An arginine near the target's C-terminus stood out at this site, offering both a charged tip for hydrogen bonds and a long stem to pack against. The target was an isochorismatase-like domain-containing protein, and the binder a 91-residue minibinder. All structures and binding effects here were model predictions, so experiments might show something different.

Target: MKAALFVIDIQKAFFKRSPETARSLEEAILVVNEAIDFFHSRNLPVICVQHCNEASGVLPGTEGFELPEHLHIKPEDIHIVKTYGNALNKTGLAEKLQQLKVDTLILTGYCAEYCVLSTYRGALDLDLVPILLRGGIASRNPQNIPFVENVNEIISLGALKRLLS

Starting binder: GVRVEIVVEFEEEVLKKVMAGVRERIKELGGEIKKLELEQDGKRLRIVVVADKKEIKDKILINLFMVMGPNIPDVAFDNLPLEIKVEESDN

Modelled complex:
Amino acid sequence: MKAALFVIDIQKAFFKRSPETARSLEEAILVVNEAIDFFHSRNLPVICVQHCNEASGVLPGTEGFELPEHLHIKPEDIHIVKTYGNALNKTGLAEKLQQLKVDTLILTGYCAEYCVLSTYRGALDLDLVPILLRGGIASRNPQNIPFVENVNEIISLGALKRLLS
Amino acid sequence: GVRVEIVVEFEEEVLKKVMAGVRERIKELGGEIKKLELEQDGKRLRIVVVADKKEIKDKILINLFMVMGPNIPDVAFDNLPLEIKVEESDN
Repeated sequence: MKAALFVIDIQKAFFKRSPETARSLEEAILVVNEAIDFFHSRNLPVICVQHCNEASGVLPGTEGFELPEHLHIKPEDIHIVKTYGNALNKTGLAEKLQQLKVDTLILTGYCAEYCVLSTYRGALDLDLVPILLRGGIASRNPQNIPFVENVNEIISLGALKRLLS
Repeated sequence: GVRVEIVVEFEEEVLKKVMAGVRERIKELGGEIKKLELEQDGKRLRIVVVADKKEIKDKILINLFMVMGPNIPDVAFDNLPLEIKVEESDN
């Protein structure tokens, strides 16, 4: 088994959607940062995914596209830009995962019921092993988080760290 | 084939829940699993899973840890007495 951590769409623009959305993102970042630090300590891949949406103006070079400064993503991590909900769609990421021999995807980020869920289902369609990280997903509508967690496989941070040790 | 053995020590009532969850989760894997042994003695639980194909080793481990995670607090995992033994063969 070789795992990679996916950090999906934790971008400044989405914090501004509502106070509820911002709180959801901040709560998720606490868990996500611990996972990032763990993956770095084990030399396991960390994949930062950023959504690009021309209609909303979330584009490379804009402030809204950028990661918050307190997210522990490093420049040397893998950076992917996507335009579809599924991060594996038309990004070349599936080919990169094959080159890295990655078969297990630890999914975190935003939005739980859209990009995270779409990427989860897309990974299944490619015979990969997607697993959500409990507490690591966020939503503009946090009541949707339990639904996404209930229909998918999920692991706690403590169990994940021990599994990958 | 592959043989996965986990021995974990924790609170007795929590390990009862882990054992029940393992039984249910491994049953869902179905025909890929040749044997499941579960033995609890107080605060000690032994889990043995045997399969004909060594390629499912990781699937077994992932499923066992997905069961333990909801039942054992994250902070307890740092000091959790936990042994994992994996034996693989081509035969």

That arginine, R162, sat in a short helix. In the starting model, the binder's F65 and F77 lay against this helix, and the backbone of F77, L80 and L82 hydrogen-bonded to R162. From binder helix 2, D58 met the target's M1, I62 met M1 and I131, and M66 covered E153, I154 and I155. The binder's D74 hydrogen-bonded to S156 and the G158 backbone, while its R25 formed a salt bridge with E153.

With D58->N/G69->A, both in helix 2, predicted binding stayed about the same, and the start remained the running best. N58 kept the backbone hydrogen bond and packing with the target's M1 while removing a negative charge near its D103. A69, like the glycine, only grazed the target, and the binder's D74 stopped packing against G158. Relieving the like-charge pairing brought no visible gain in this combination.

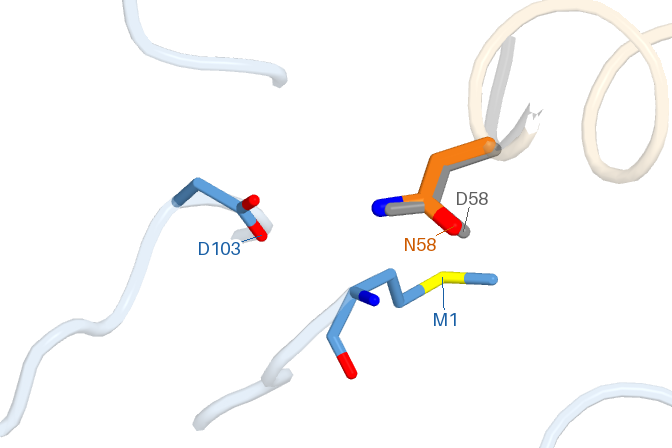
D58->N beside target M1 and D103, with the old side chain gray, the new one orange and target residues blue. In every panel, a dashed line is a polar contact in that particular model; the discussion ignores those that don't recur across predictions.

With R25->D/F77->M, the modelled hold on the target loosened sharply, and no reliable placement emerged. In helix 1, R25 had paired with the target's E153, which an aspartate would tend to repel. In helix 3, a flexible chain replaced the ring that had rested on G158, A159 and R162. Either change could have been responsible.

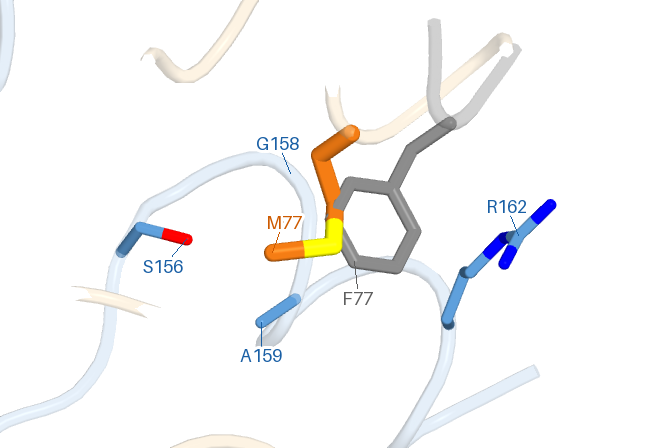
F77->M with target S156, G158, A159 and R162.

As for I84->R, predicted binding improved greatly, making this candidate the running best. The isoleucine in strand 4 had made no lasting contact. Arginine hydrogen-bonded to the backbone of the target's R162 and L163 and lay against L163, although the binder's L82 lost its packing on R162. Carbonyls at the end of a helix often lack partners, which probably suited a long, positively charged donor.

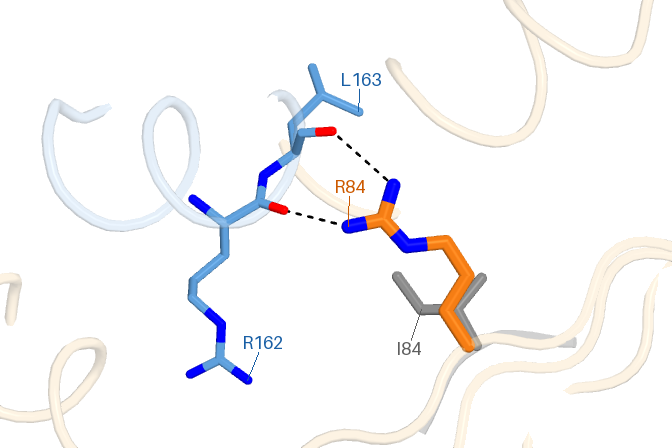
I84->R with target R162 and L163.

When M66->I/A76->E went in, computed binding went up, and both mutations were carried forward. In helix 2, methionine had spread over the target's E153, I154 and I155, whereas isoleucine touched just I155. Position 76 in helix 3 had no steady contact before or after. The contacts did not explain the gain, and neither mutation could be credited alone.

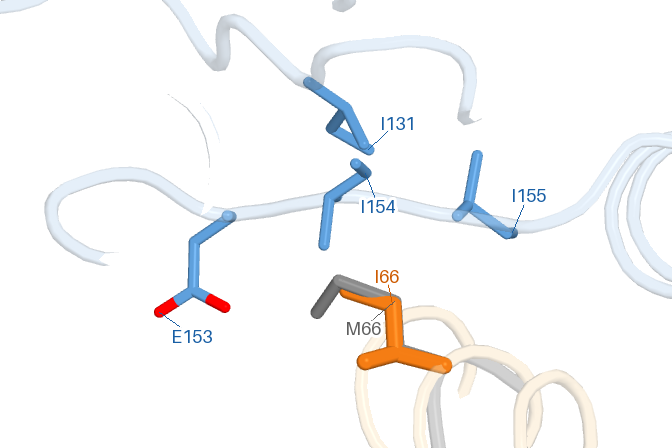
M66->I with target I131, E153, I154 and I155.

With F77->E/R84->I, the predicted hold weakened drastically, leaving no dependable model of the complex. The pair gave up R84's hydrogen bonds to the target backbone and put a carboxylate where the ring had covered G158 and A159. The starting binder had docked with I84, so I suspected the glutamate, though this candidate did not isolate it.

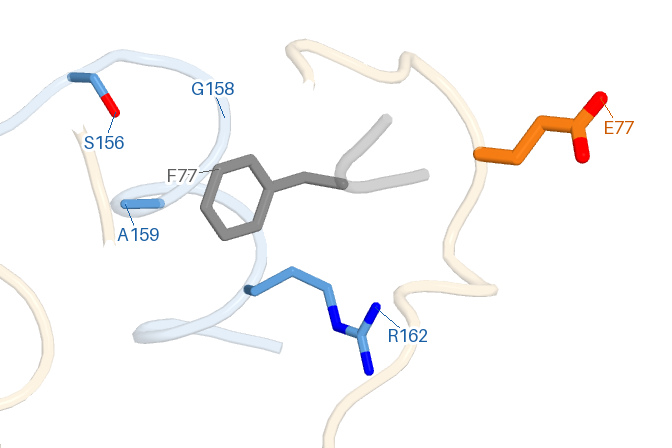
F77->E laid onto the earlier pose, with target S156, G158, A159 and R162.

In the case of K35->E/I66->L, modelled binding suffered badly. The binder adopted a different pose, with L66 against the target's L117 and S118 instead of I155. Position 35 in strand 2 had no stable contact in either form. Leucine branches differently from isoleucine and may have fitted the original spot poorly, but the charge reversal could also have mattered.

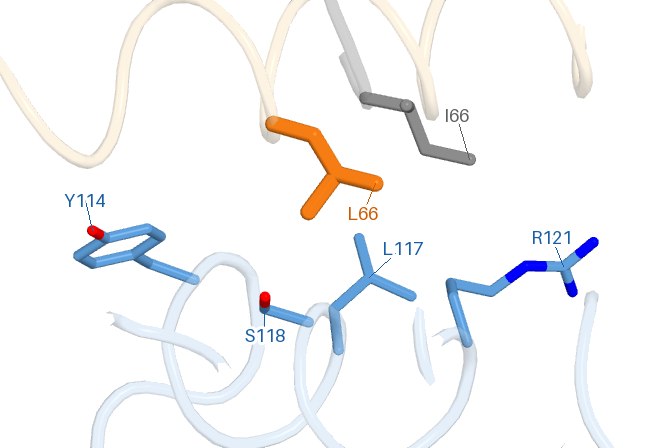
I66->L with target Y114, L117, S118 and R121, the old binder laid onto the new pose.

Making F65->L/R84->M sent predicted binding far down. L65 still lay against the target's R162 and L163, but methionine could not replace arginine's hydrogen bonds and made no lasting contact. Helix 2 also changed partners: L61 and I62 picked up L163, I62 left I131, and D58 was no longer near D103. Losing R84 plausibly contributed, and the smaller residue at 65 may have too.

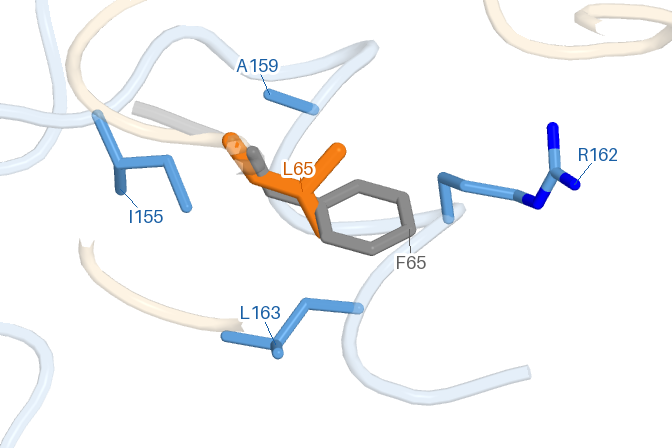
F65->L with target I155, A159, R162 and L163.

With F65->W, the computed hold loosened severely, and the binder could not be placed with confidence. Phenylalanine had fitted against the target's R162 and L163. Tryptophan is also aromatic, but its fused rings were probably too wide for the space between binder helix 2 and the target helix.

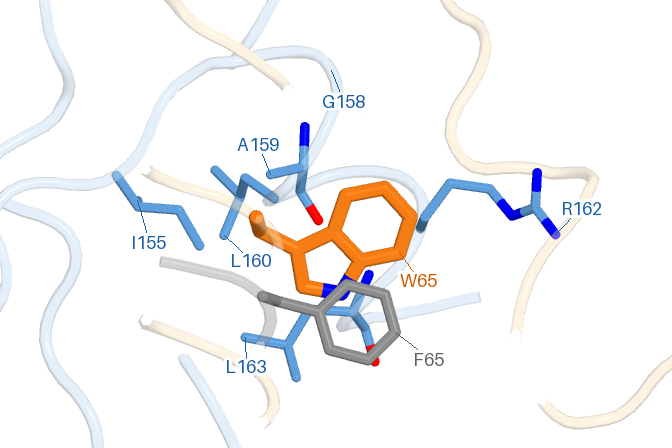
F65->W laid onto the earlier pose, with target I155, G158, A159, L160, R162 and L163.

For F77->H/R84->P, predicted binding fell steeply, with no trustworthy pose. Histidine offered a smaller, more polar ring to the target's G158, A159 and R162. Proline removed the side chain that had bonded to the R162 and L163 backbone, and may also have disrupted strand 4. The two effects could not be separated.

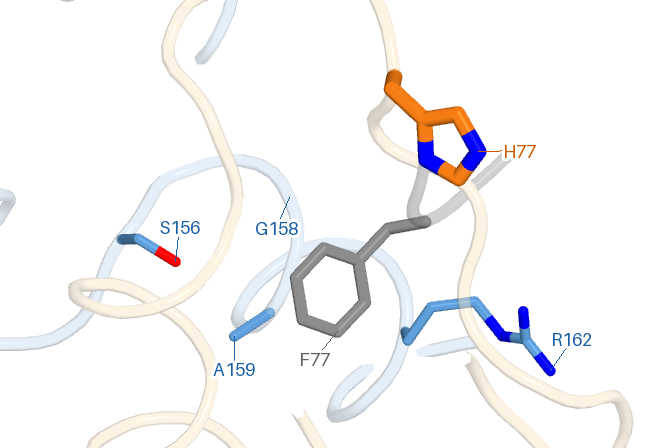
F77->H laid onto the earlier pose, with target S156, G158, A159 and R162.

Once F77->Y/L82->T was made, expected binding dropped a long way, and the docking became uncertain. Both original residues had hydrogen-bonded to the target's R162 through their backbone, which the replacements could in principle still do. Perhaps the tyrosine hydroxyl found no room, or threonine supported strand 4 less well.

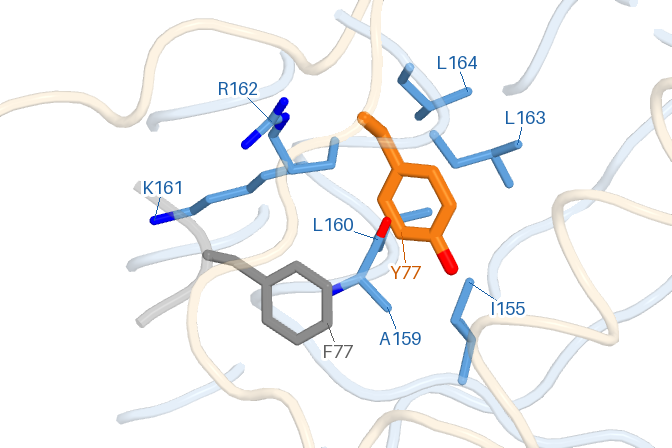
F77->Y laid onto the earlier pose, with target I155, A159, L160, K161, R162, L163 and L164.

With I62->V/F65->A, the predicted grip became much weaker, and no convincing complex formed. I62 had rested on the target's M1 and I131, and F65 on R162 and L163. Shrinking both probably left too little nonpolar surface on helix 2 to fill the interface.

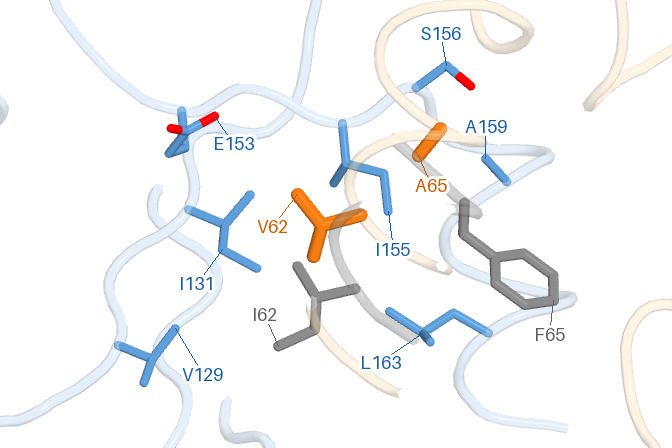
I62->V/F65->A laid onto the earlier pose, with target V129, I131, E153, I155, S156, A159 and L163.

As for F77->I, modelled binding suffered heavily, again without a reliable placement. This single mutation showed that being hydrophobic was not enough at 77. The target's G158 and A159 offered a shallow surface beside R162, which a flat phenyl ring presumably covered better than a short, branched side chain.

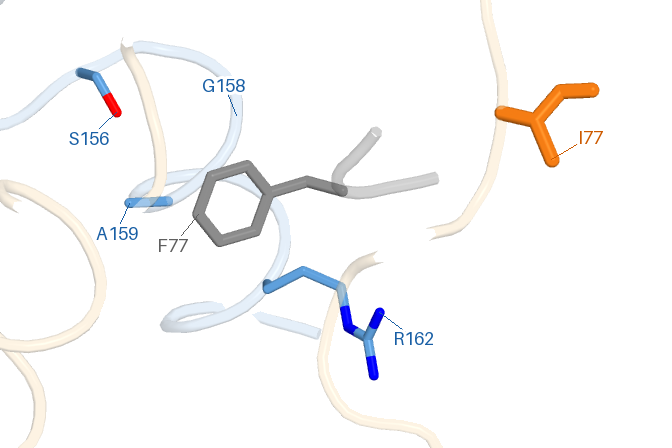
F77->I laid onto the earlier pose, with target S156, G158, A159 and R162.

When P70->E was introduced in helix 2, predicted binding went up, and this candidate became the running best. Proline had made no steady contact, and glutamate only brushed the target's R134. The binder's D74 gained a hydrogen bond to the L157 backbone while losing its packing against G158. Removing proline may have let D74 settle differently, and attraction to R134 may have helped, though no salt bridge appeared.

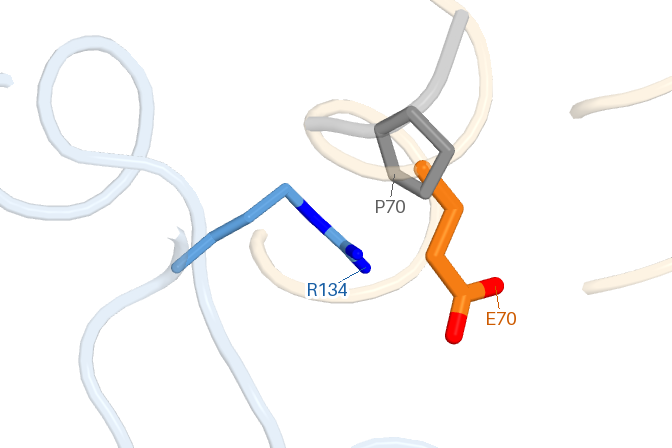
P70->E with target R134.

With G69->L/L82->K, the computed hold loosened dramatically, and the pose could no longer be trusted. G69 had just skimmed the target's S156 and A159, so there may have been room for the earlier alanine but not for leucine. L82 had been in light contact with R162, where lysine would bring a like charge. Both explanations remained possible.

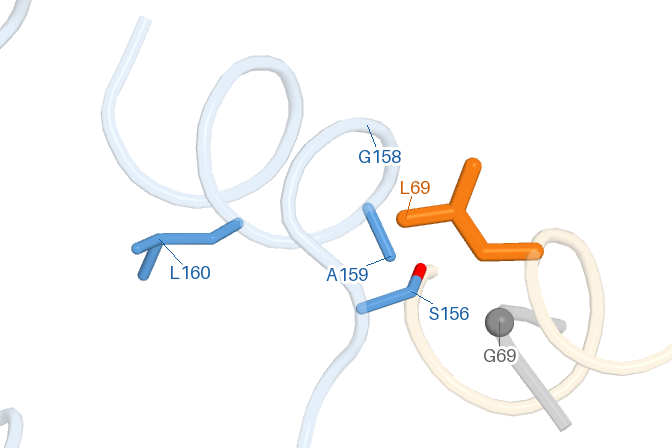
G69->L laid onto the earlier pose, with target S156, G158, A159 and L160.

In the case of L61->Y/L82->F, predicted binding worsened. In helix 2, L61 had only grazed the target's M1 and L163, whereas Y61 packed against L163, as did I62. F82 stayed marginal to R162. Meanwhile the binder's R84 lost its hydrogen bond to the L163 backbone and sat near the positive charge of R162. The added bulk seemed to gain packing at the expense of R84's position.

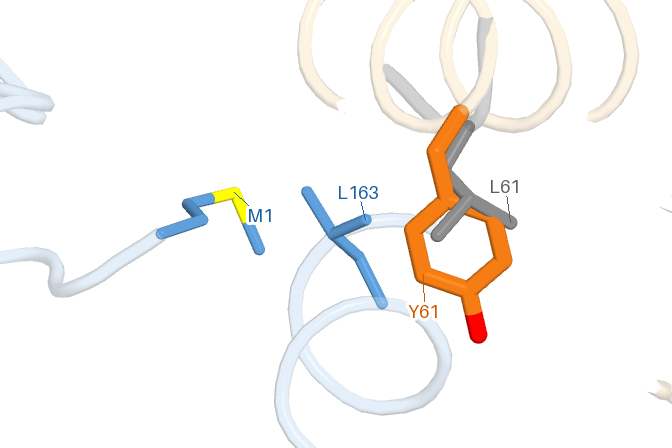
L61->Y with target M1 and L163.

Making I56->M/V75->K raised modelled binding, and both mutations joined the running best. Neither position 56 in helix 2 nor position 75 in helix 3 had a lasting target contact before or after. The interface therefore offered no explanation, although an effect on the binder's own fold was conceivable.

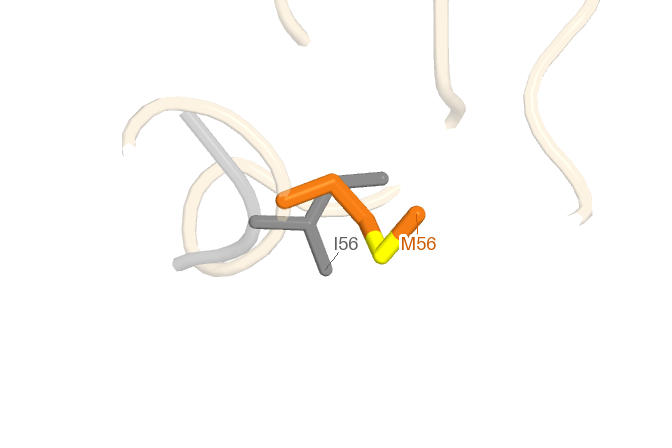
I56->M, with no target residue close enough to be drawn.

With F65->Y, the predicted hold was essentially unchanged, so the running best kept phenylalanine. Tyrosine lay against the same target residues, R162 and L163, though the binder's R84 lost its hydrogen bond to the R162 backbone. Position 65 apparently accommodated a hydroxyl on the ring more easily than tryptophan's extra width.

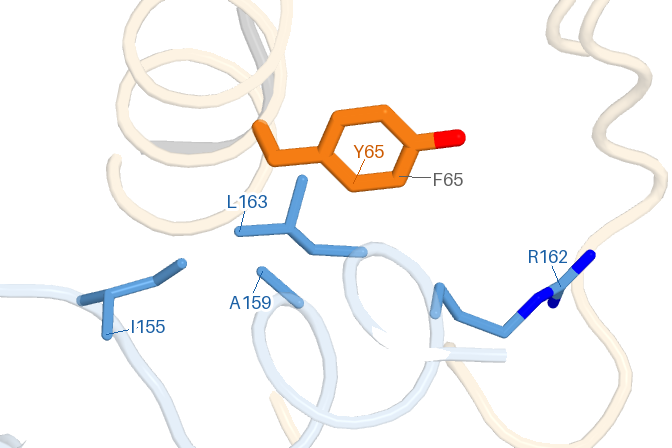
F65->Y with target I155, A159, R162 and L163.

For G69->H/D74->L, computed binding deteriorated sharply, and no credible pose was found. D74 in helix 3 had hydrogen-bonded to the target's S156 and the backbone of L157 and G158. A carboxylate suits the exposed amides at the start of a helix, and leucine could not bond to them. Histidine may also have crowded S156 and A159, so the loss could not be assigned to one mutation.

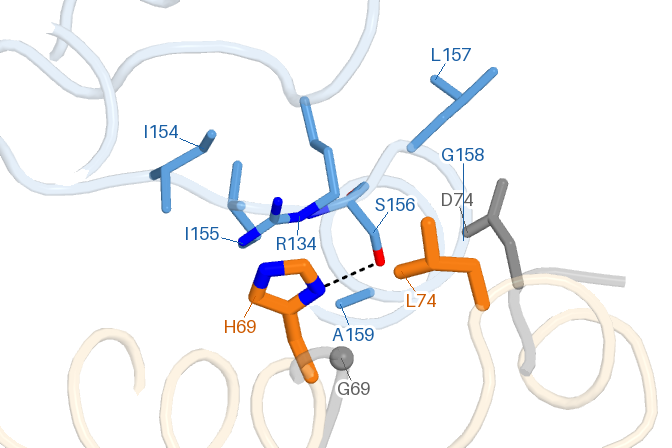
G69->H/D74->L laid onto the earlier pose, with target R134, I154, I155, S156, L157, G158 and A159.

The best design overall carried I56->M/M66->I/P70->E/V75->K/A76->E/I84->R. It had a confidently modelled interface and was predicted to bind far better than the start.

Final binder: GVRVEIVVEFEEEVLKKVMAGVRERIKELGGEIKKLELEQDGKRLRIVVVADKKEMKDKILINLFIVMGENIPDKEFDNLPLERKVEESDN

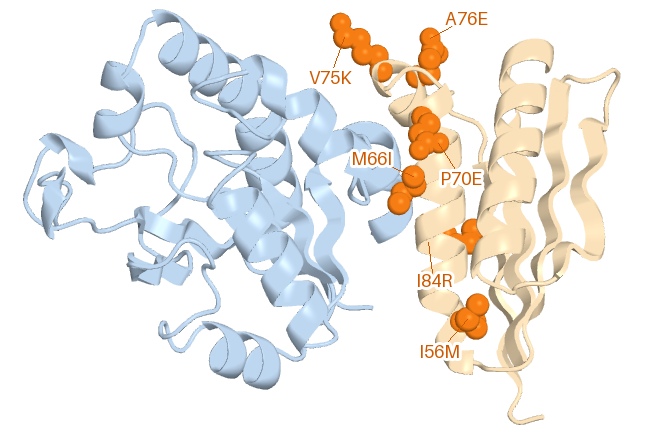
The whole final complex, with the target pale blue, the binder pale orange and side chains that differ from the start as orange spheres.

Overall, the predictions favored a binder that covered the target's C-terminal helix and met both its ends with polar groups. Binder D74 bonded to S156 and the backbone at the start, and R84, the largest gain from a single mutation, bonded to the backbone at the end. Between them, the preference was for phenylalanine at 77 and phenylalanine or tyrosine at 65, with the backbone of 77, 80 and 82 free to engage R162. Around this core, the best design kept nonpolar I62 and I66 against the target's M1, I131 and I155, D58 beside M1, and R25 opposite E153. Glutamate was favored over proline at 70.

The clearest things to avoid were tryptophan at 65 and isoleucine at 77. Other replacements at 77, bulk at 61 or 69, substitutions at 82, leucine at 66, shrinking 62 and 65, and removing R25, D74 or R84 also scored poorly in the predictions, but only in paired mutations, which made them less certain warnings.